Student: The target is the divalent-cation tolerance protein CutA: MRYLVVFITCSNTKEADKIAQTLLKLKLTACANLIPEIKSVYWWQGKIENSSETMMILKTKTSLLSKLIKEVKKLHSYSVPEIIALPITKGNPDYLKWINESVRA

The starting minibinder is: GERYFYFNTDNPEFMDDAEELLIEALYNLIDDNMSLEEADEKLKELKKQLREFLKKYEGQTISESEAYNIIADFVKEFLKSQ

Structure prediction before any mutation:
Amino acid sequence: MRYLVVFITCSNTKEADKIAQTLLKLKLTACANLIPEIKSVYWWQGKIENSSETMMILKTKTSLLSKLIKEVKKLHSYSVPEIIALPITKGNPDYLKWINESVRA
Amino acid sequence: GERYFYFNTDNPEFMDDAEELLIEALYNLIDDNMSLEEADEKLKELKKQLREFLKKYEGQTISESEAYNIIADFVKEFLKSQ
Repeated sequence: MRYLVVFITCSNTKEADKIAQTLLKLKLTACANLIPEIKSVYWWQGKIENSSETMMILKTKTSLLSKLIKEVKKLHSYSVPEIIALPITKGNPDYLKWINESVRA
Repeated sequence: GERYFYFNTDNPEFMDDAEELLIEALYNLIDDNMSLEEADEKLKELKKQLREFLKKYEGQTISESEAYNIIADFVKEFLKSQ
């Protein structure tokens, strides 16, 4: 069984809340942590830009990532949303079992 | 490093890994508009057929990327038959 931490950047917390609620209802994620204000600094059209955004941290299974991305893209205000994942190589076994039980089989 | 699978359809750990690849392949290949309920029904039927399909690879050591392609082709053929 392989688990992922997924990071999603949203324009604001209202958008992040909507995406989190939808993904939880579809059982595509077990948990969403929201960091309501982050400072984003990035290259855009040849310049360094700054913005205030909301960070989402999700936990799910590798097998669900493709569907999760498709559903987020339907809801996300950005045309090219930041949706990236890292493997969870080790963790509390009880917590990992809970992820498996909380998402689609 | 790329992961490798030893195909052993009597090994529950192998079958769990193969089912993970099956689920991943199904979600990659289905129409974006297919309901989750319909996807669940197709997954149940695919799981029933998976062990028998994999027996022709019994005893082979196959990379994860090739194992995914093998299982994705199986899913593609199943979906064509629907």

Tutor: All structures and binding effects here are computed estimates, untested by experiment.

Student: Is complex formation favoured or disfavoured by the binder substitutions E20Q and L36V?

Tutor: Favoured, in the prediction, making this the running best. On helix 1, position 20 trades packing against target M1 and a salt bridge with target R2 for a hydrogen bond to target S63. On helix 2, the smaller V36 leaves target L26 but still meets K67 and R104. Either substitution could be responsible.

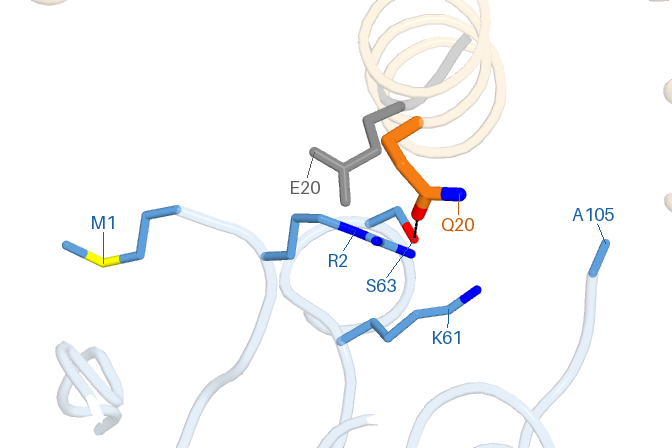
E20Q is shown near target M1, R2 and S63, with the old side chain gray, the new one orange and target residues blue. Throughout, dashed lines are the polar contacts of just the one model drawn; a bond that most other predictions lack is treated as absent in the text.

Student: How do Q20E, I23R and K42Y change affinity?

Tutor: They are predicted to raise it, and all three carry forward. The restored E20 contacts target M1 and S63 and forms a salt bridge with K61. R23 lies against target S63 and L64 and hydrogen-bonds to the A105 backbone, which may offset sitting near the positive K61. Y42 makes no lasting contact.

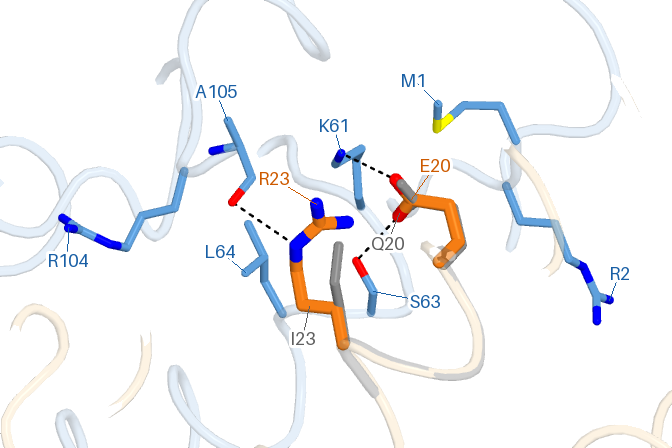
I23R and Q20E are shown with target M1, K61, S63, L64 and A105.

Student: S35P and Y68F: keep or toss, binding-wise?

Tutor: Toss; predicted binding worsens. Binder D32 loses a backbone hydrogen bond to target K67, but neither substituted position steadily touches the target, so the cause is unclear.

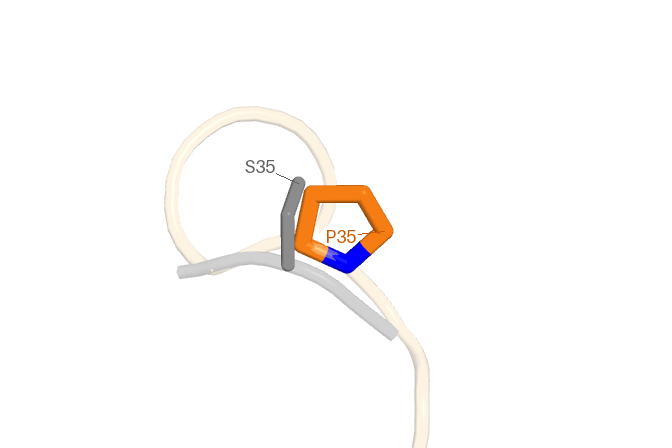
S35P is shown with no target residue close enough to draw.

Student: What's the verdict on E20Y and E64A?

Tutor: Unfavourable, with far weaker predicted binding and no reliable placement of the binder. The two glutamates form salt bridges with target K61 and R2, respectively. Neither tyrosine nor alanine supplies that negative charge, a plausible reason for the drop.

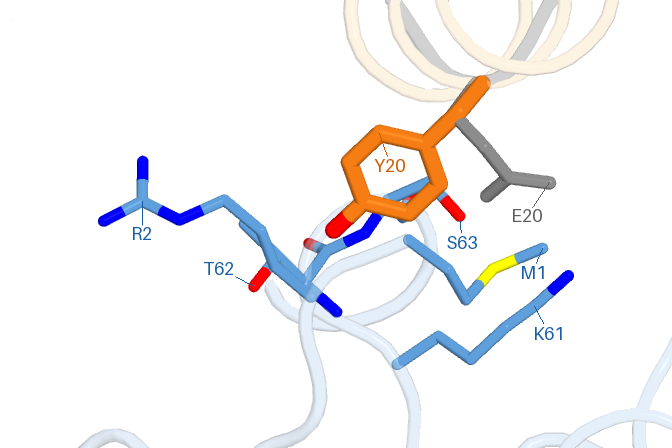
E20Y is overlaid on the earlier design's pose, near target M1, K61 and S63.

Student: How do D31P, K44A and I62L alter recognition of the target?

Tutor: Modelled recognition worsens greatly, leaving the bound arrangement uncertain. None of the original residues holds a steady target contact. Proline might distort the loop carrying binder D32, but that is conjecture.

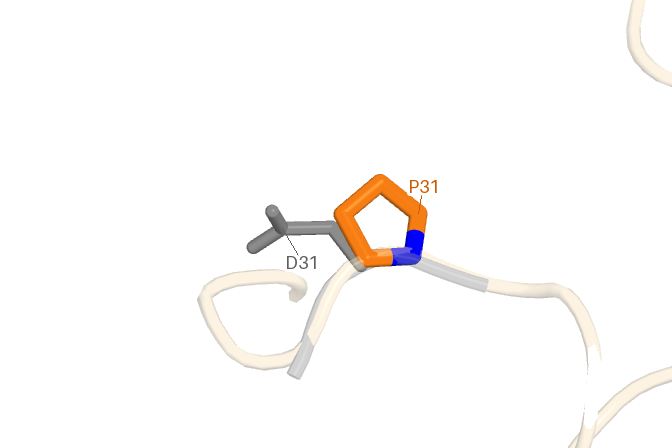
D31P is overlaid on the earlier design's pose, with no target residue near enough to draw.

Student: What would you expect from N8D and V36L?

Tutor: Expect weaker binding. Position 8 stays off the interface. Leucine regains target L26, while binder D32 loses its backbone hydrogen bond to target K67. The extra bulk may shift the neighbouring loop, though N8D could also matter.

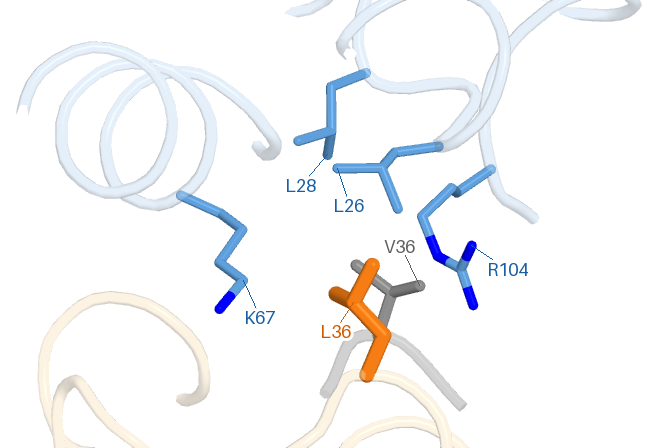
V36L is shown with target L26, L28, K67 and R104.

Student: Is complex formation favoured or disfavoured by R23Q, I30A and E52D?

Tutor: Neither; predicted formation is about the same, so the running best stands. Q23 preserves arginine's contacts with target S63, L64 and A105 and adds a hydrogen bond to S63, suggesting that positive charge is dispensable here. Position 30 still only grazes target K70, and 52 stays clear. Binder D32 loses backbone hydrogen bonds to target K67 and K74, so such losses need not be costly.

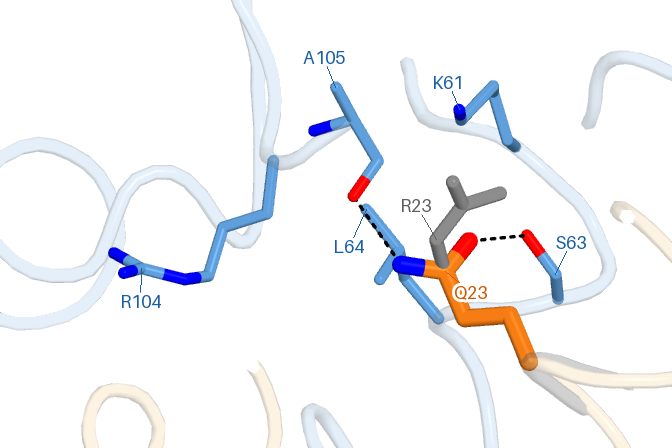
R23Q is shown with target K61, S63, L64 and A105.

Student: How do D32E, N33W and V36I change affinity?

Tutor: They lower predicted affinity. W33 now rests against target K74, and I36 reaches target L26. However, E32 loses aspartate's salt bridge with target K70 and its backbone bond to K67. The longer acid may fit this loop poorly despite its identical charge.

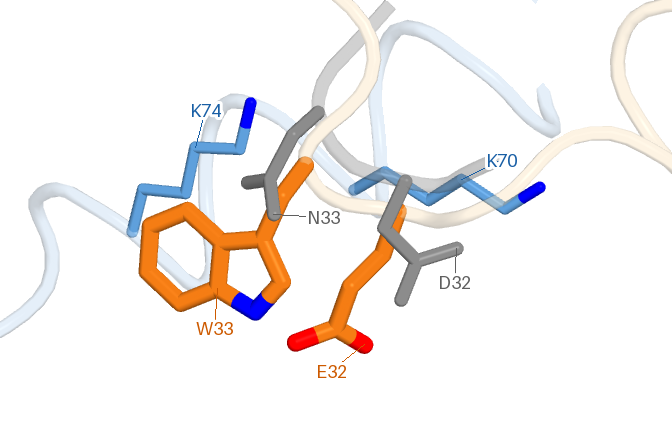
D32E and N33W are shown with target K70 and K74.

Student: E20N, E24R and D32N: keep or toss?

Tutor: Toss; computed binding is far worse, and no convincing complex emerges. This step removes the acids paired with target K61 and K70 and puts arginine where E24 meets target S63. That shift toward positive charge probably suits this basic surface badly.

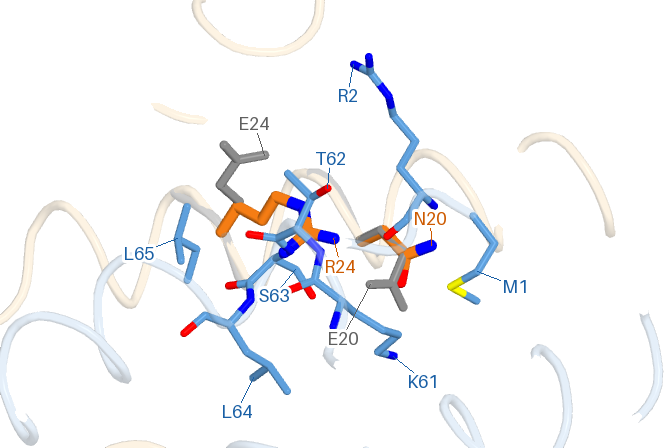
E24R and E20N are overlaid on the earlier design's pose, near target R2, K61 and S63.

Student: What's the verdict on R3T, R23Q and D40E?

Tutor: Unfavourable, with weaker predicted binding. T3 escapes the like charge of target R2 but also stops packing against it. Q23 loses target L64 this time, and binder D17 loses its hydrogen bond to the target's M1 backbone. E40 retains the salt bridge with target R104. Lost packing may contribute, but no single substitution can be blamed.

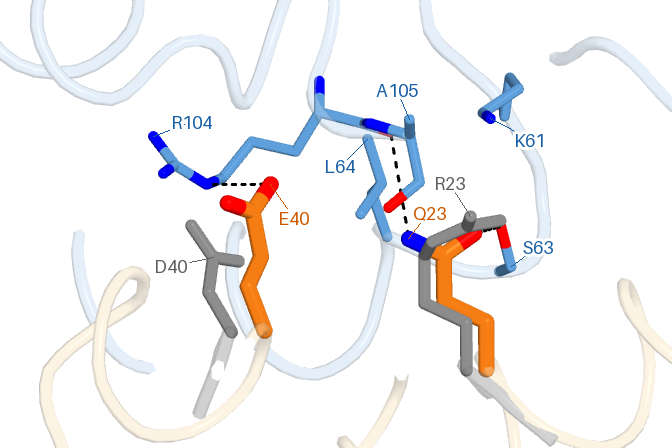
R23Q and D40E are shown with target S63, L64, R104 and A105.

Student: How do E24L and V36M alter recognition?

Tutor: Predicted recognition worsens sharply, with no dependable bound structure. Leucine removes an acid beside target S63, and methionine lengthens the side chain facing target K67 and R104. Lost polarity and crowding are both possible causes.

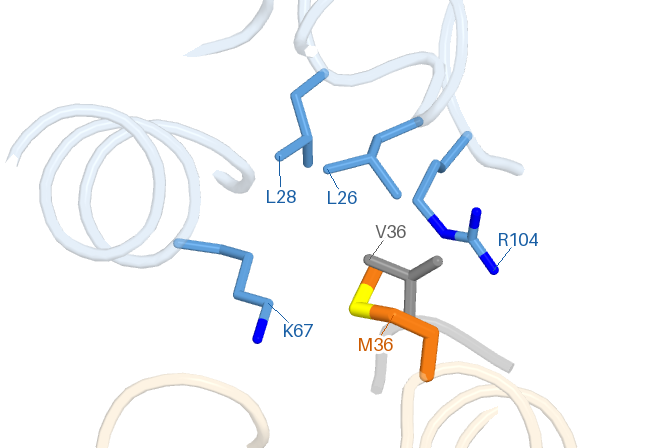
V36M is shown with target L26, L28, K67 and R104.

Student: What would you expect from R3K and R23E?

Tutor: Expect much weaker binding; the binder cannot be placed with confidence. K3 conserves the charge near target R2. E23 might seem a good partner for target K61, but unlike arginine or glutamine, its side chain cannot donate a hydrogen bond to the target's A105 backbone, which may matter more.

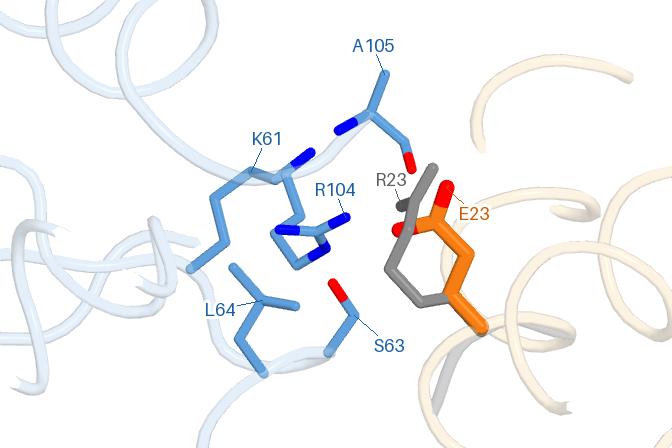
R23E is overlaid on the earlier design's pose, near target K61, S63 and A105.

Student: Is complex formation favoured or disfavoured by N28K and V36L?

Tutor: Strongly disfavoured, as modelled. K28 touches target S66 without asparagine's hydrogen bond. L36 again reaches target L26, while binder D32 and M34 lose backbone bonds to target K67. Leucine may be displacing the loop, with the change at 28 adding to the cost.

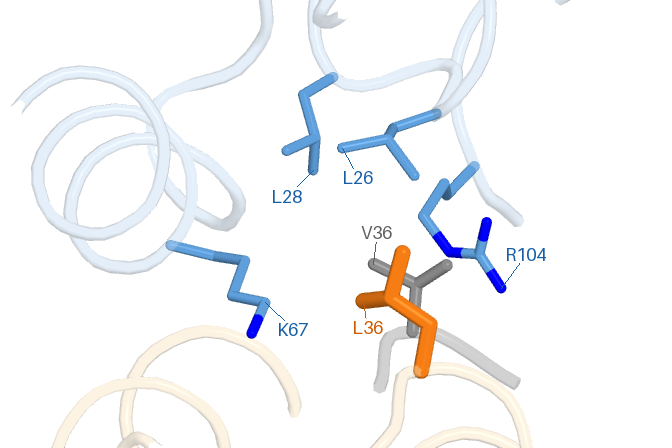
V36L is shown among target L26, L28, K67 and R104.

Student: How do E19R, N28R and Q49D change affinity?

Tutor: They raise predicted affinity, giving a new running best. Position 28 exchanges its hydrogen bond to target S66 for a backbone one with K70. Binder R23 gains a bond to the target's R104 backbone and V36 meets target L28, although E20 loses packing against target K61. Positions 19 and 49 make no steady contact, so a subtle resettling of the interface may explain the gain.

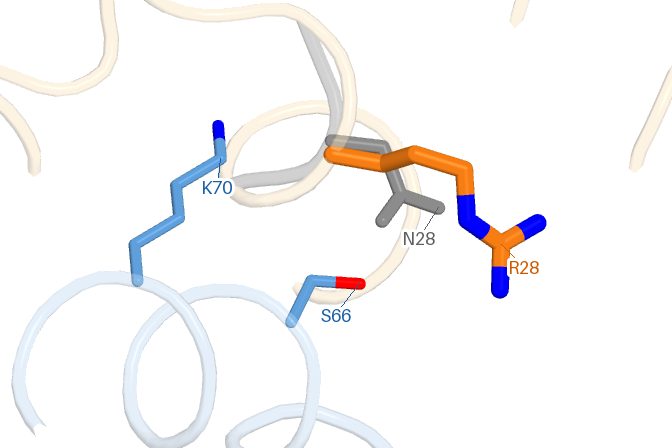
N28R is shown with target S66 and K70.

Student: N33W, M34Y and E64Q: keep or toss?

Tutor: Toss; predicted binding falls steeply, with no trustworthy arrangement of the pair. Q64 lacks the charge for the salt bridge with target R2, and two aromatic side chains may crowd the loop beside target K67 and K74.

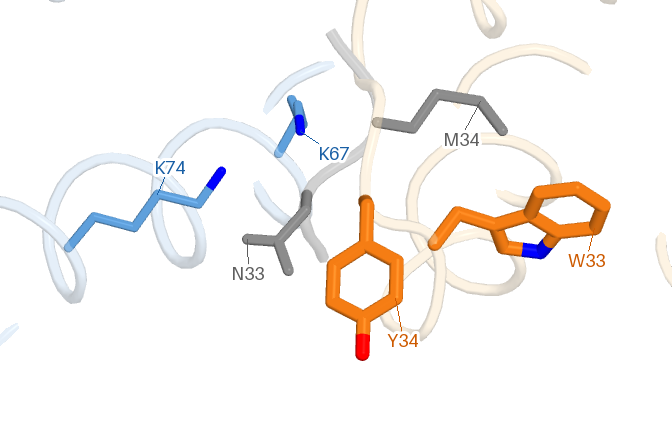
N33W and M34Y are overlaid on the earlier design's pose, near target K67 and K74.

Student: What's the verdict on R3L, E20D and D40P?

Tutor: Unfavourable, with far weaker computed binding and an unresolved binding position. L3 removes a like charge near target R2, but the shorter D20 may fail to reach target K61. P40 removes the acid paired with target R104 and probably disrupts helix 2.

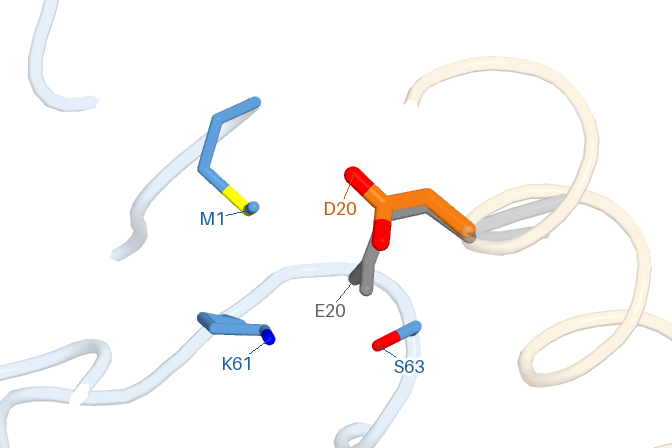
E20D is overlaid on the earlier design's pose, near target M1, K61 and S63.

Student: Which design is best overall?

Tutor: The one from the E19R, N28R and Q49D step, which also carries I23R, L36V and K42Y, with E20 restored. Its interface is confidently modelled, and its predicted binding is far better than the start's.

Its sequence is: GERYFYFNTDNPEFMDDARELLREALYRLIDDNMSVEEADEYLKELKKDLREFLKKYEGQTISESEAYNIIADFVKEFLKSQ

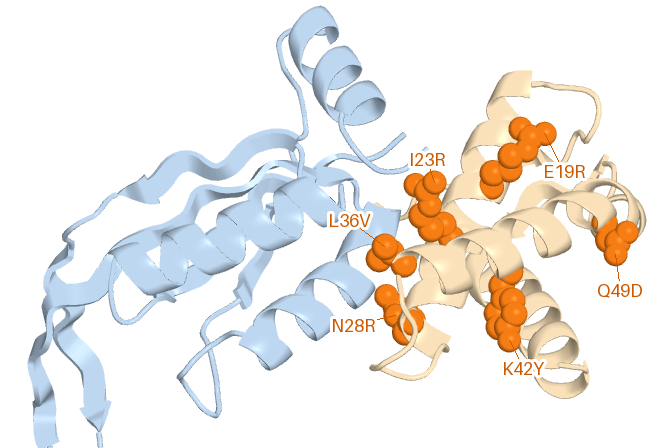
The whole final complex shows the target in pale blue and the binder in pale orange, with side chains that differ from the start as orange spheres.

Student: What does this target want from a binder?

Tutor: The predictions favour acids facing its basic residues: binder E20 at target K61, D32 at K70, D40 at R104 and E64 at R2. At binder position 23, they favour a long hydrogen-bond donor that reaches the target's C-terminal backbone. Compact valine appears to suit 36, and arginine fits at 28. Binder Y27, never varied, supplies aromatic packing against target L64 and K67.

The predictions argue against neutralising several interface acids, changing their lengths, placing an acid at 23, enlarging 36, or putting prolines or bulky aromatics in the contact loop. Because every step combines substitutions, these preferences remain inferences about individual positions.